Variants of a minibinder against Streptococcus pneumoniae RimP

The target was ribosome maturation factor RimP from Streptococcus pneumoniae serotype 4.

Target sequence: MDAIATIVELVREVVEPVIEAPFELVDIEYGKIGSDMILSIFVDKPEGITLNDTADLTEIISPVLDTIKPDPFPEQYFLEITSPGLERPLKTKDAVAGAVGKYIHVGLYQAIDKQKVFEGTLLAFEEDELTMEYMDKTRKKTVQIPYSLVSKARLAVKL

Starting binder sequence: NPYREYLKGLSPEMREELREVLIRLIKFYSRRFKGITDEEEKELEKELKKLSLEELAESLPDLFRKEGRIIQPFIENMIDSVRAQHQ

Predicted complex (target, then binder):
Amino acid sequence: MDAIATIVELVREVVEPVIEAPFELVDIEYGKIGSDMILSIFVDKPEGITLNDTADLTEIISPVLDTIKPDPFPEQYFLEITSPGLERPLKTKDAVAGAVGKYIHVGLYQAIDKQKVFEGTLLAFEEDELTMEYMDKTRKKTVQIPYSLVSKARLAVKL
Amino acid sequence: NPYREYLKGLSPEMREELREVLIRLIKFYSRRFKGITDEEEKELEKELKKLSLEELAESLPDLFRKEGRIIQPFIENMIDSVRAQHQ
Repeated sequence: MDAIATIVELVREVVEPVIEAPFELVDIEYGKIGSDMILSIFVDKPEGITLNDTADLTEIISPVLDTIKPDPFPEQYFLEITSPGLERPLKTKDAVAGAVGKYIHVGLYQAIDKQKVFEGTLLAFEEDELTMEYMDKTRKKTVQIPYSLVSKARLAVKL
Repeated sequence: NPYREYLKGLSPEMREELREVLIRLIKFYSRRFKGITDEEEKELEKELKKLSLEELAESLPDLFRKEGRIIQPFIENMIDSVRAQHQ
């Protein structure tokens, strides 16, 4: 845990400064996936990451990783530069506004209607208030959630 | 092979875009880790353009896996990025 956390912090120190608008550094992970060690650098932008964006970022990020001295990596690893995928965090008001029409997951600091979690379609985000449509058993319901109560928001997969 | 299944699902336009990006990255890593000259890079590009997308995808891990820390399963990442944009 401490060794992995140390590697992630060292990587963040050199990578974060070279990731500039419109890109956002979302997260960094280092760990084993199958038989391979993978350093994952999660990036995003408002319009979404394209294939060319990942190539551009690879060419920027790969060389700066070599500047970390002494070499912090204990073994061979793969560099992965990608978006957060289907469950992208919505960490700003602008990100929430951009998710209108999409299926999202929202966690709350305080319960609304005895629920601290809502998962459904974001119908609107107006005056710092989310309007969500969700399923309660077999019925569609609507809830209004003040943004100030949102502890966590992310895109979600409707199953 | 999971790469072949994902690649079959891509549109012709996305397949060509992915092909171009793979060739770009192979050239980048070849310069960086093999120190190829401009002339060698032009010859490499000619050979890479002869490969199908599937052949490029299958050859990539061998090219970069032996160089250590910059080997990535970036085809899976590119496919995941395409999927995220279509969800």

Every structure and outcome here came from prediction, and nothing was measured.

Round 1 made the swap p.Gln87Phe at the binder's C-terminus, and the ranking hardly moved. Neither version could be placed reliably on RimP, so there were no trustworthy contacts to compare. The starting design remained the incumbent, the best so far and the basis for the next variant.

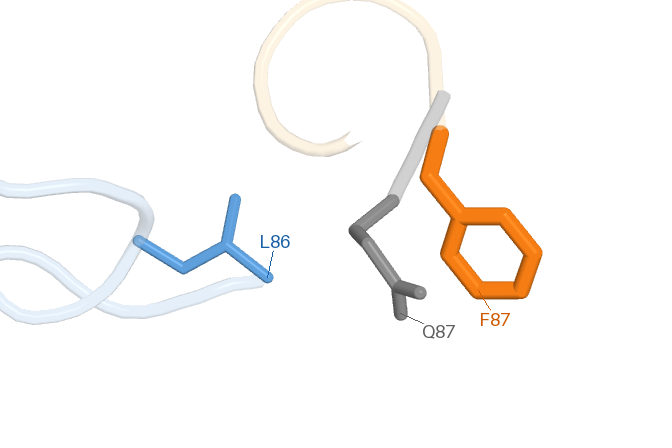
The p.Gln87Phe swap with RimP Leu86, showing the old side chain in gray, the new one in orange and the target residue in blue. Here and below, any dashes link polar atoms that lie close in one sampled model; the discussion ignores those that don't recur across predictions.

Round 2 combined p.Tyr6Met and p.Phe74Ser, which ranked better and became the incumbent. The binder now had a credible predicted position. Its Met6, in the first helix, made no lasting target contact, while its loop residue Ser74 lay against RimP Glu80. A small polar side chain plausibly suited that acidic neighbor better than a phenyl ring, though neither swap was tested alone.

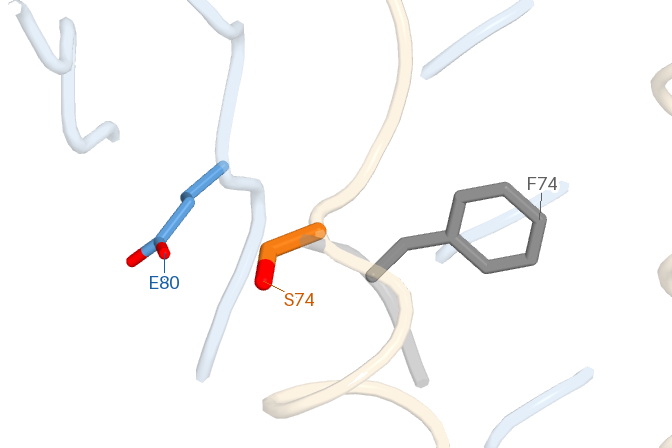
The p.Phe74Ser swap with RimP Glu80.

In round 3, p.Gln72Val and p.Pro73Met left the ranking about level. Binder Gln72 had rested on RimP Phe78 and shared a main-chain hydrogen bond with RimP Leu79, whereas valine only grazed both. Met73, with the backbone NH that proline lacks, took up a bond to Leu79 and met target Thr54, Glu80 and Ile81. Gain and loss may have canceled, and the incumbent stayed.

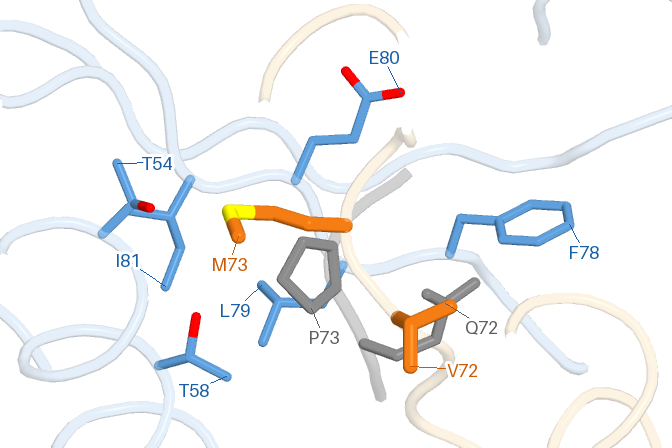
The p.Gln72Val and p.Pro73Met swaps with RimP Thr54, Thr58 and Phe78 through Ile81.

Round 4 tried p.Gln72Ile, which was computed to be roughly neutral and was not kept. Isoleucine also lost the main-chain bond and only brushed target Phe78 and Leu79. Changes elsewhere, including a new salt bridge from binder Arg65 to RimP Asp36, may have compensated.

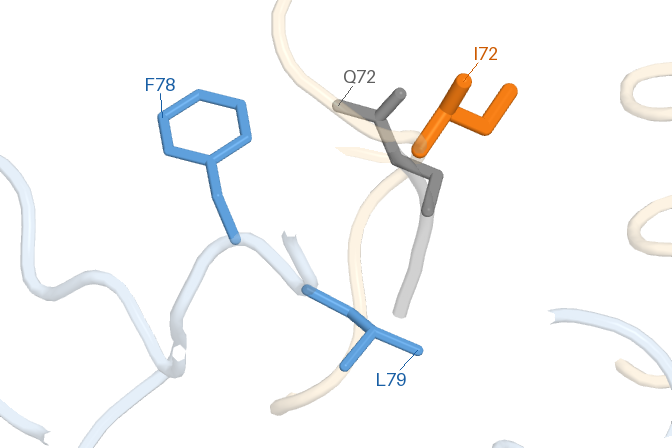
The p.Gln72Ile swap with RimP Phe78 and Leu79.

With p.Lys66Trp and p.Ser74Lys, round 5 ranked slightly worse. Binder position 66, in the fourth helix, had no persistent target contact either way. Lys74 reached RimP Ile38 and Glu80, with a backbone hydrogen bond to the latter, but binder Arg32 left target Pro63 and binder Gln85 lost its bond to target Leu51. Those losses may have outweighed the local gain, and both swaps were dropped.

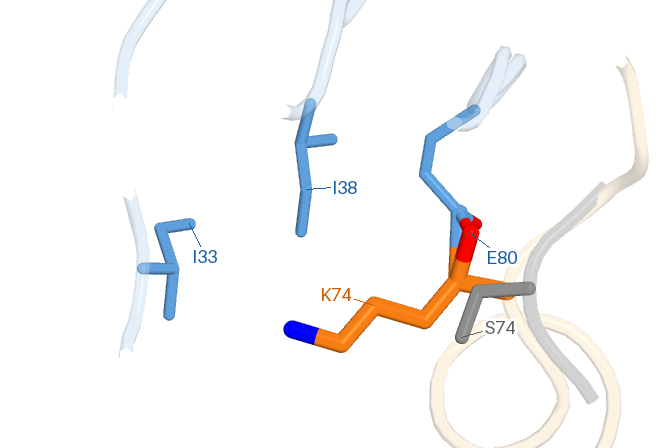
The p.Ser74Lys swap with RimP Ile33, Ile38 and Glu80.

Round 6 paired p.Ile70Met with p.Asn77His and came out about even with the incumbent. In the binder's loop, Ile70 had touched RimP Gln76 and Phe78, and methionine retained only Gln76. In its fifth helix, His77 hydrogen-bonded to target Glu80 as asparagine had, suggesting that either polar side chain could serve. Neither swap was carried forward.

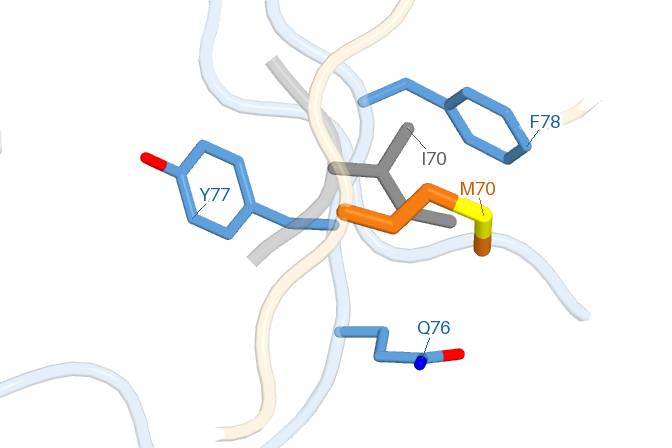
The p.Ile70Met swap with RimP Gln76, Tyr77 and Phe78.

The swap in round 7, p.Gln72Asn, made no appreciable difference to the ranking. The shorter residue lost its hold on target Phe78 and Leu79, and the binder shifted. Its Leu25 and Tyr29 came off RimP Thr58, while its Glu67 found a hydrogen bond to RimP Gln76. One arrangement apparently replaced another of similar merit, and the incumbent stood.

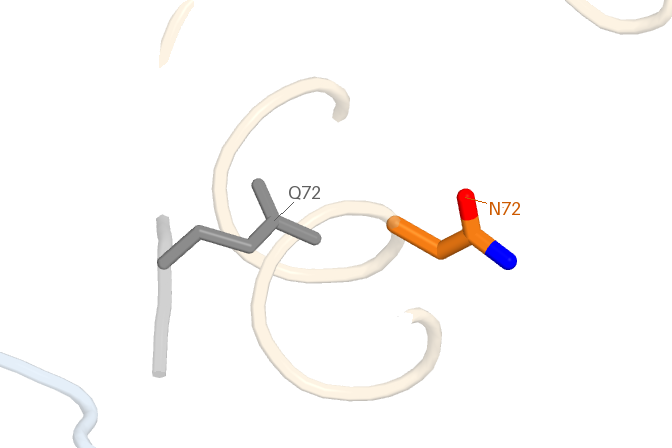
The p.Gln72Asn swap, with the old binder laid onto the new pose and no target residue near enough to draw.

Round 8 introduced p.Arg24Phe and p.Arg69Phe, a pair computed to be strongly unfavorable. In the incumbent, Arg24 of the second helix had formed salt bridges with RimP Asp56 and Glu59, and loop residue Arg69 with RimP Asp66 and Asp71. With both replaced, the binder had no dependable placement. Taking positive charge away from these acidic patches was the likely cause, although each swap's share was unknown.

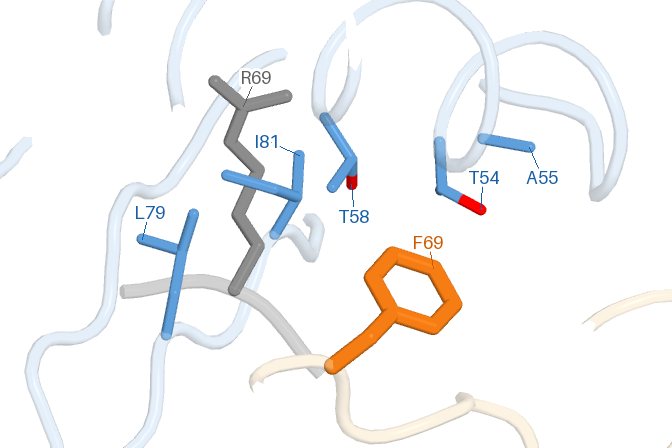
The p.Arg69Phe swap, with the old binder laid onto the new pose, among RimP Thr54, Ala55, Thr58, Leu79 and Ile81.

In round 9, p.Ile70Leu with p.Ser74Tyr ranked worse. Binder Ile70 had lain against RimP Gln76 and Phe78, and binder Ser74 against RimP Glu80, but the variant's position was too uncertain to assign contacts. Tyrosine restored an aromatic ring where the starting design had carried one, making it a suspect without clearing the leucine.

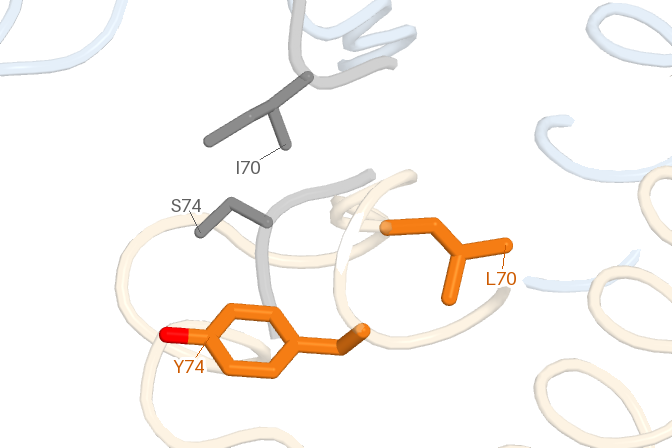
The p.Ile70Leu and p.Ser74Tyr swaps, with the old binder laid onto the new pose and no target residue within drawing range.

Round 10 tested p.Tyr29Thr, and the ranking was essentially unchanged. From the binder's second helix, tyrosine had reached RimP Thr58, while the shorter threonine made no consistent contact. Binder Phe64 and Arg65 gained contact with target Phe78, perhaps offsetting the loss. The round 2 design remained the incumbent.

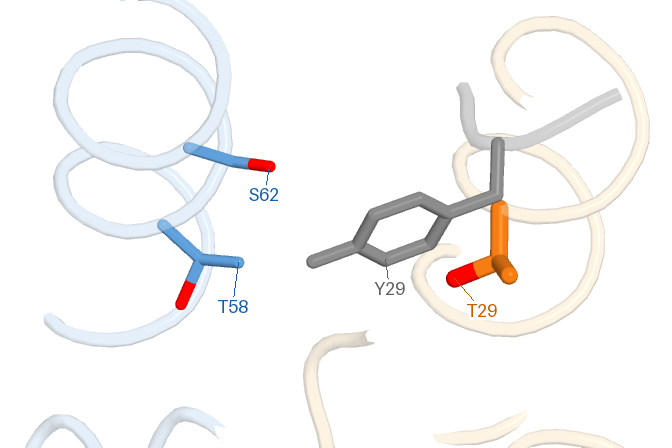
The p.Tyr29Thr swap with RimP Thr58 and Ser62.

Round 11 brought p.Ile70Gln, which was computed to be slightly favorable and was kept. Where isoleucine had leaned on RimP Gln76 and Phe78, glutamine hydrogen-bonded to target Ser62 and Tyr77 and touched target Leu79. The modest gain suggested that this loop position could use a side chain with a polar tip.

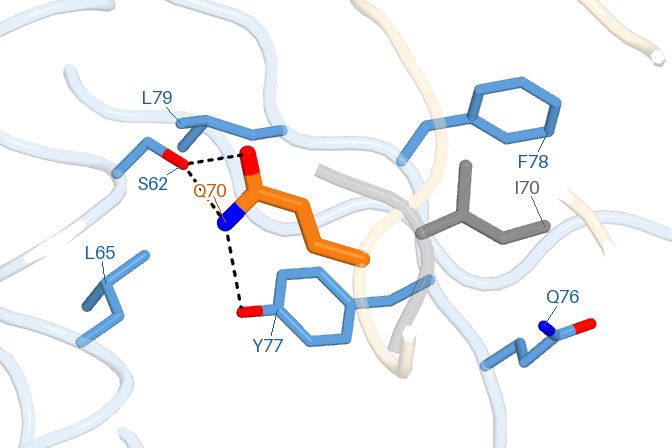
The p.Ile70Gln swap with RimP Ser62, Leu65 and Gln76 through Leu79.

Round 12 joined p.Leu25Tyr to p.Ser74Tyr and ranked far worse than the new incumbent. Binder Leu25 had fitted against Ala55 and Thr58 on the target helix, where a larger ring might crowd the interface, and binder Ser74 had adjoined RimP Glu80. No convincing complex remained. Both variants with Tyr74 had thus lost their placement, though always alongside another swap.

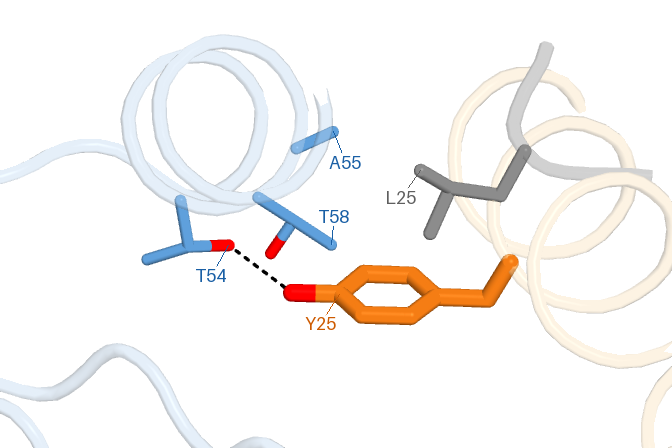
The p.Leu25Tyr swap with RimP Thr54, Ala55 and Thr58.

In round 13, p.Gln70Lys and p.Asp80Asn ranked far better and gave the next incumbent. Binder Lys70 formed a salt bridge with RimP Asp71, hydrogen-bonded to the backbone of RimP Phe73 and ran along target Glu75, Gln76 and Tyr77, pairing with Tyr77 through the main chain. The binder shifted, and its Tyr29 replaced its Arg32 as hydrogen-bond partner to target Ser62. A long, positively charged side chain seemed well suited to this acidic target loop. Binder Asn80 made no stable contact, but removing a negative charge could also have helped, so the credit belonged to the pair.

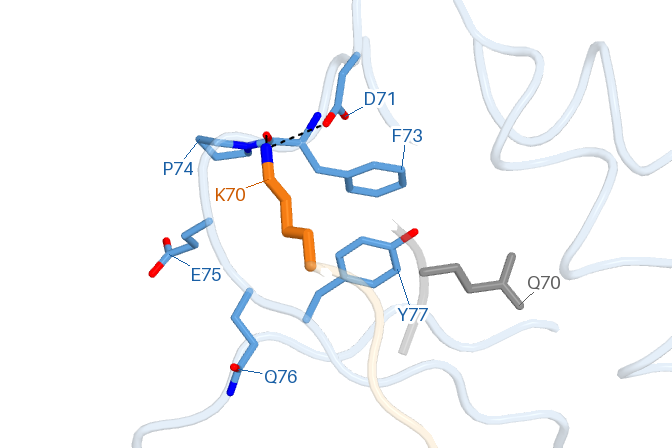
The p.Gln70Lys swap, with the old binder laid onto the new pose, beside RimP Asp71 and Phe73 through Tyr77.

The round 14 swaps, p.Arg32Glu and p.Gln72Arg, were computed to be highly unfavorable. Binder Arg32 had formed a salt bridge with RimP Asp66, and glutamate put a like charge there, despite bonding to target Ser62. Binder Arg72 gained a salt bridge to RimP Asp36 but lost glutamine's main-chain bonds to target Tyr77 and Leu79, and the binder moved. Repulsion, lost backbone pairing or both could have been responsible.

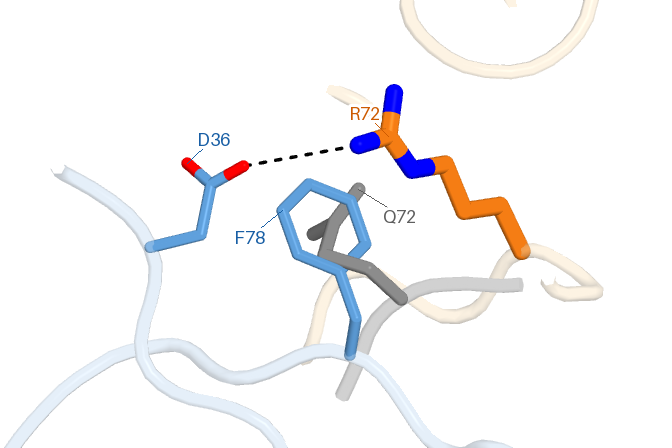
The p.Gln72Arg swap, with the old binder laid onto the new pose, near RimP Asp36 and Phe78.

Round 15 made p.Gln85Leu, which ranked on a par with the incumbent and was not adopted. In the binder's fifth helix, glutamine had touched RimP Thr50 and hydrogen-bonded to the backbone of RimP Leu51. Leucine gave up that bond and nestled against target Thr50, Leu51 and Leu86, apparently an even trade.

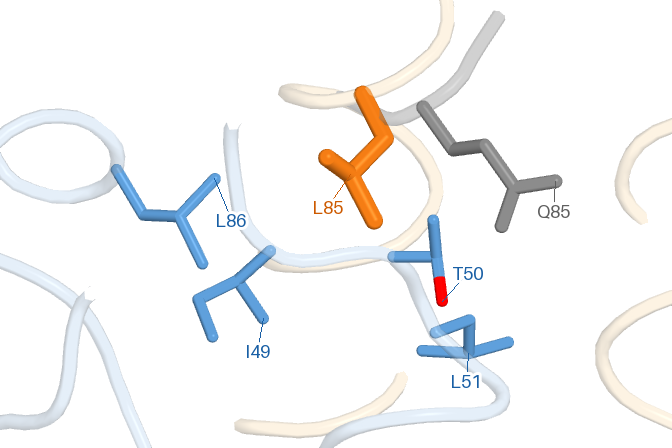
The p.Gln85Leu swap with RimP Ile49, Thr50, Leu51 and Leu86.

The best design overall came from round 13. It ranked far better than the start, from which it differed by p.Tyr6Met, p.Ile70Lys, p.Phe74Ser and p.Asp80Asn.

Final binder sequence: NPYREMLKGLSPEMREELREVLIRLIKFYSRRFKGITDEEEKELEKELKKLSLEELAESLPDLFRKEGRKIQPSIENMINSVRAQHQ

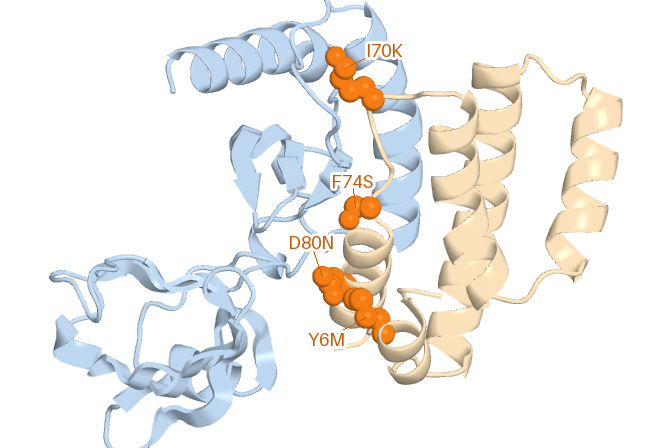
The whole final complex, with RimP in pale blue, the binder in pale orange and the side chains that differ from the start as orange spheres.

The predictions favored a binder whose second helix offered a nonpolar face with positive charges alongside. Binder Leu18, Val21, Leu25 and Phe28 covered target Leu51, Ala55, Thr58 and Pro63, while binder Arg24 and Arg32 met target Asp56, Glu59 and Asp66. In the binder's loop, they favored a long cationic residue at 70 facing RimP Asp71 and a small polar one at 74 beside RimP Glu80, with the main chain at 70 and 72 paired to target Tyr77 and Leu79. Binder positions 29, 77 and 85 tolerated the swaps tried, as did 72 with uncharged replacements before Lys70 arrived. The cautions all rested on paired swaps: the predictions disfavored aromatic rings at binder positions 25 and 74, phenylalanines in place of its Arg24 and Arg69, and an acid at its position 32 together with arginine at 72.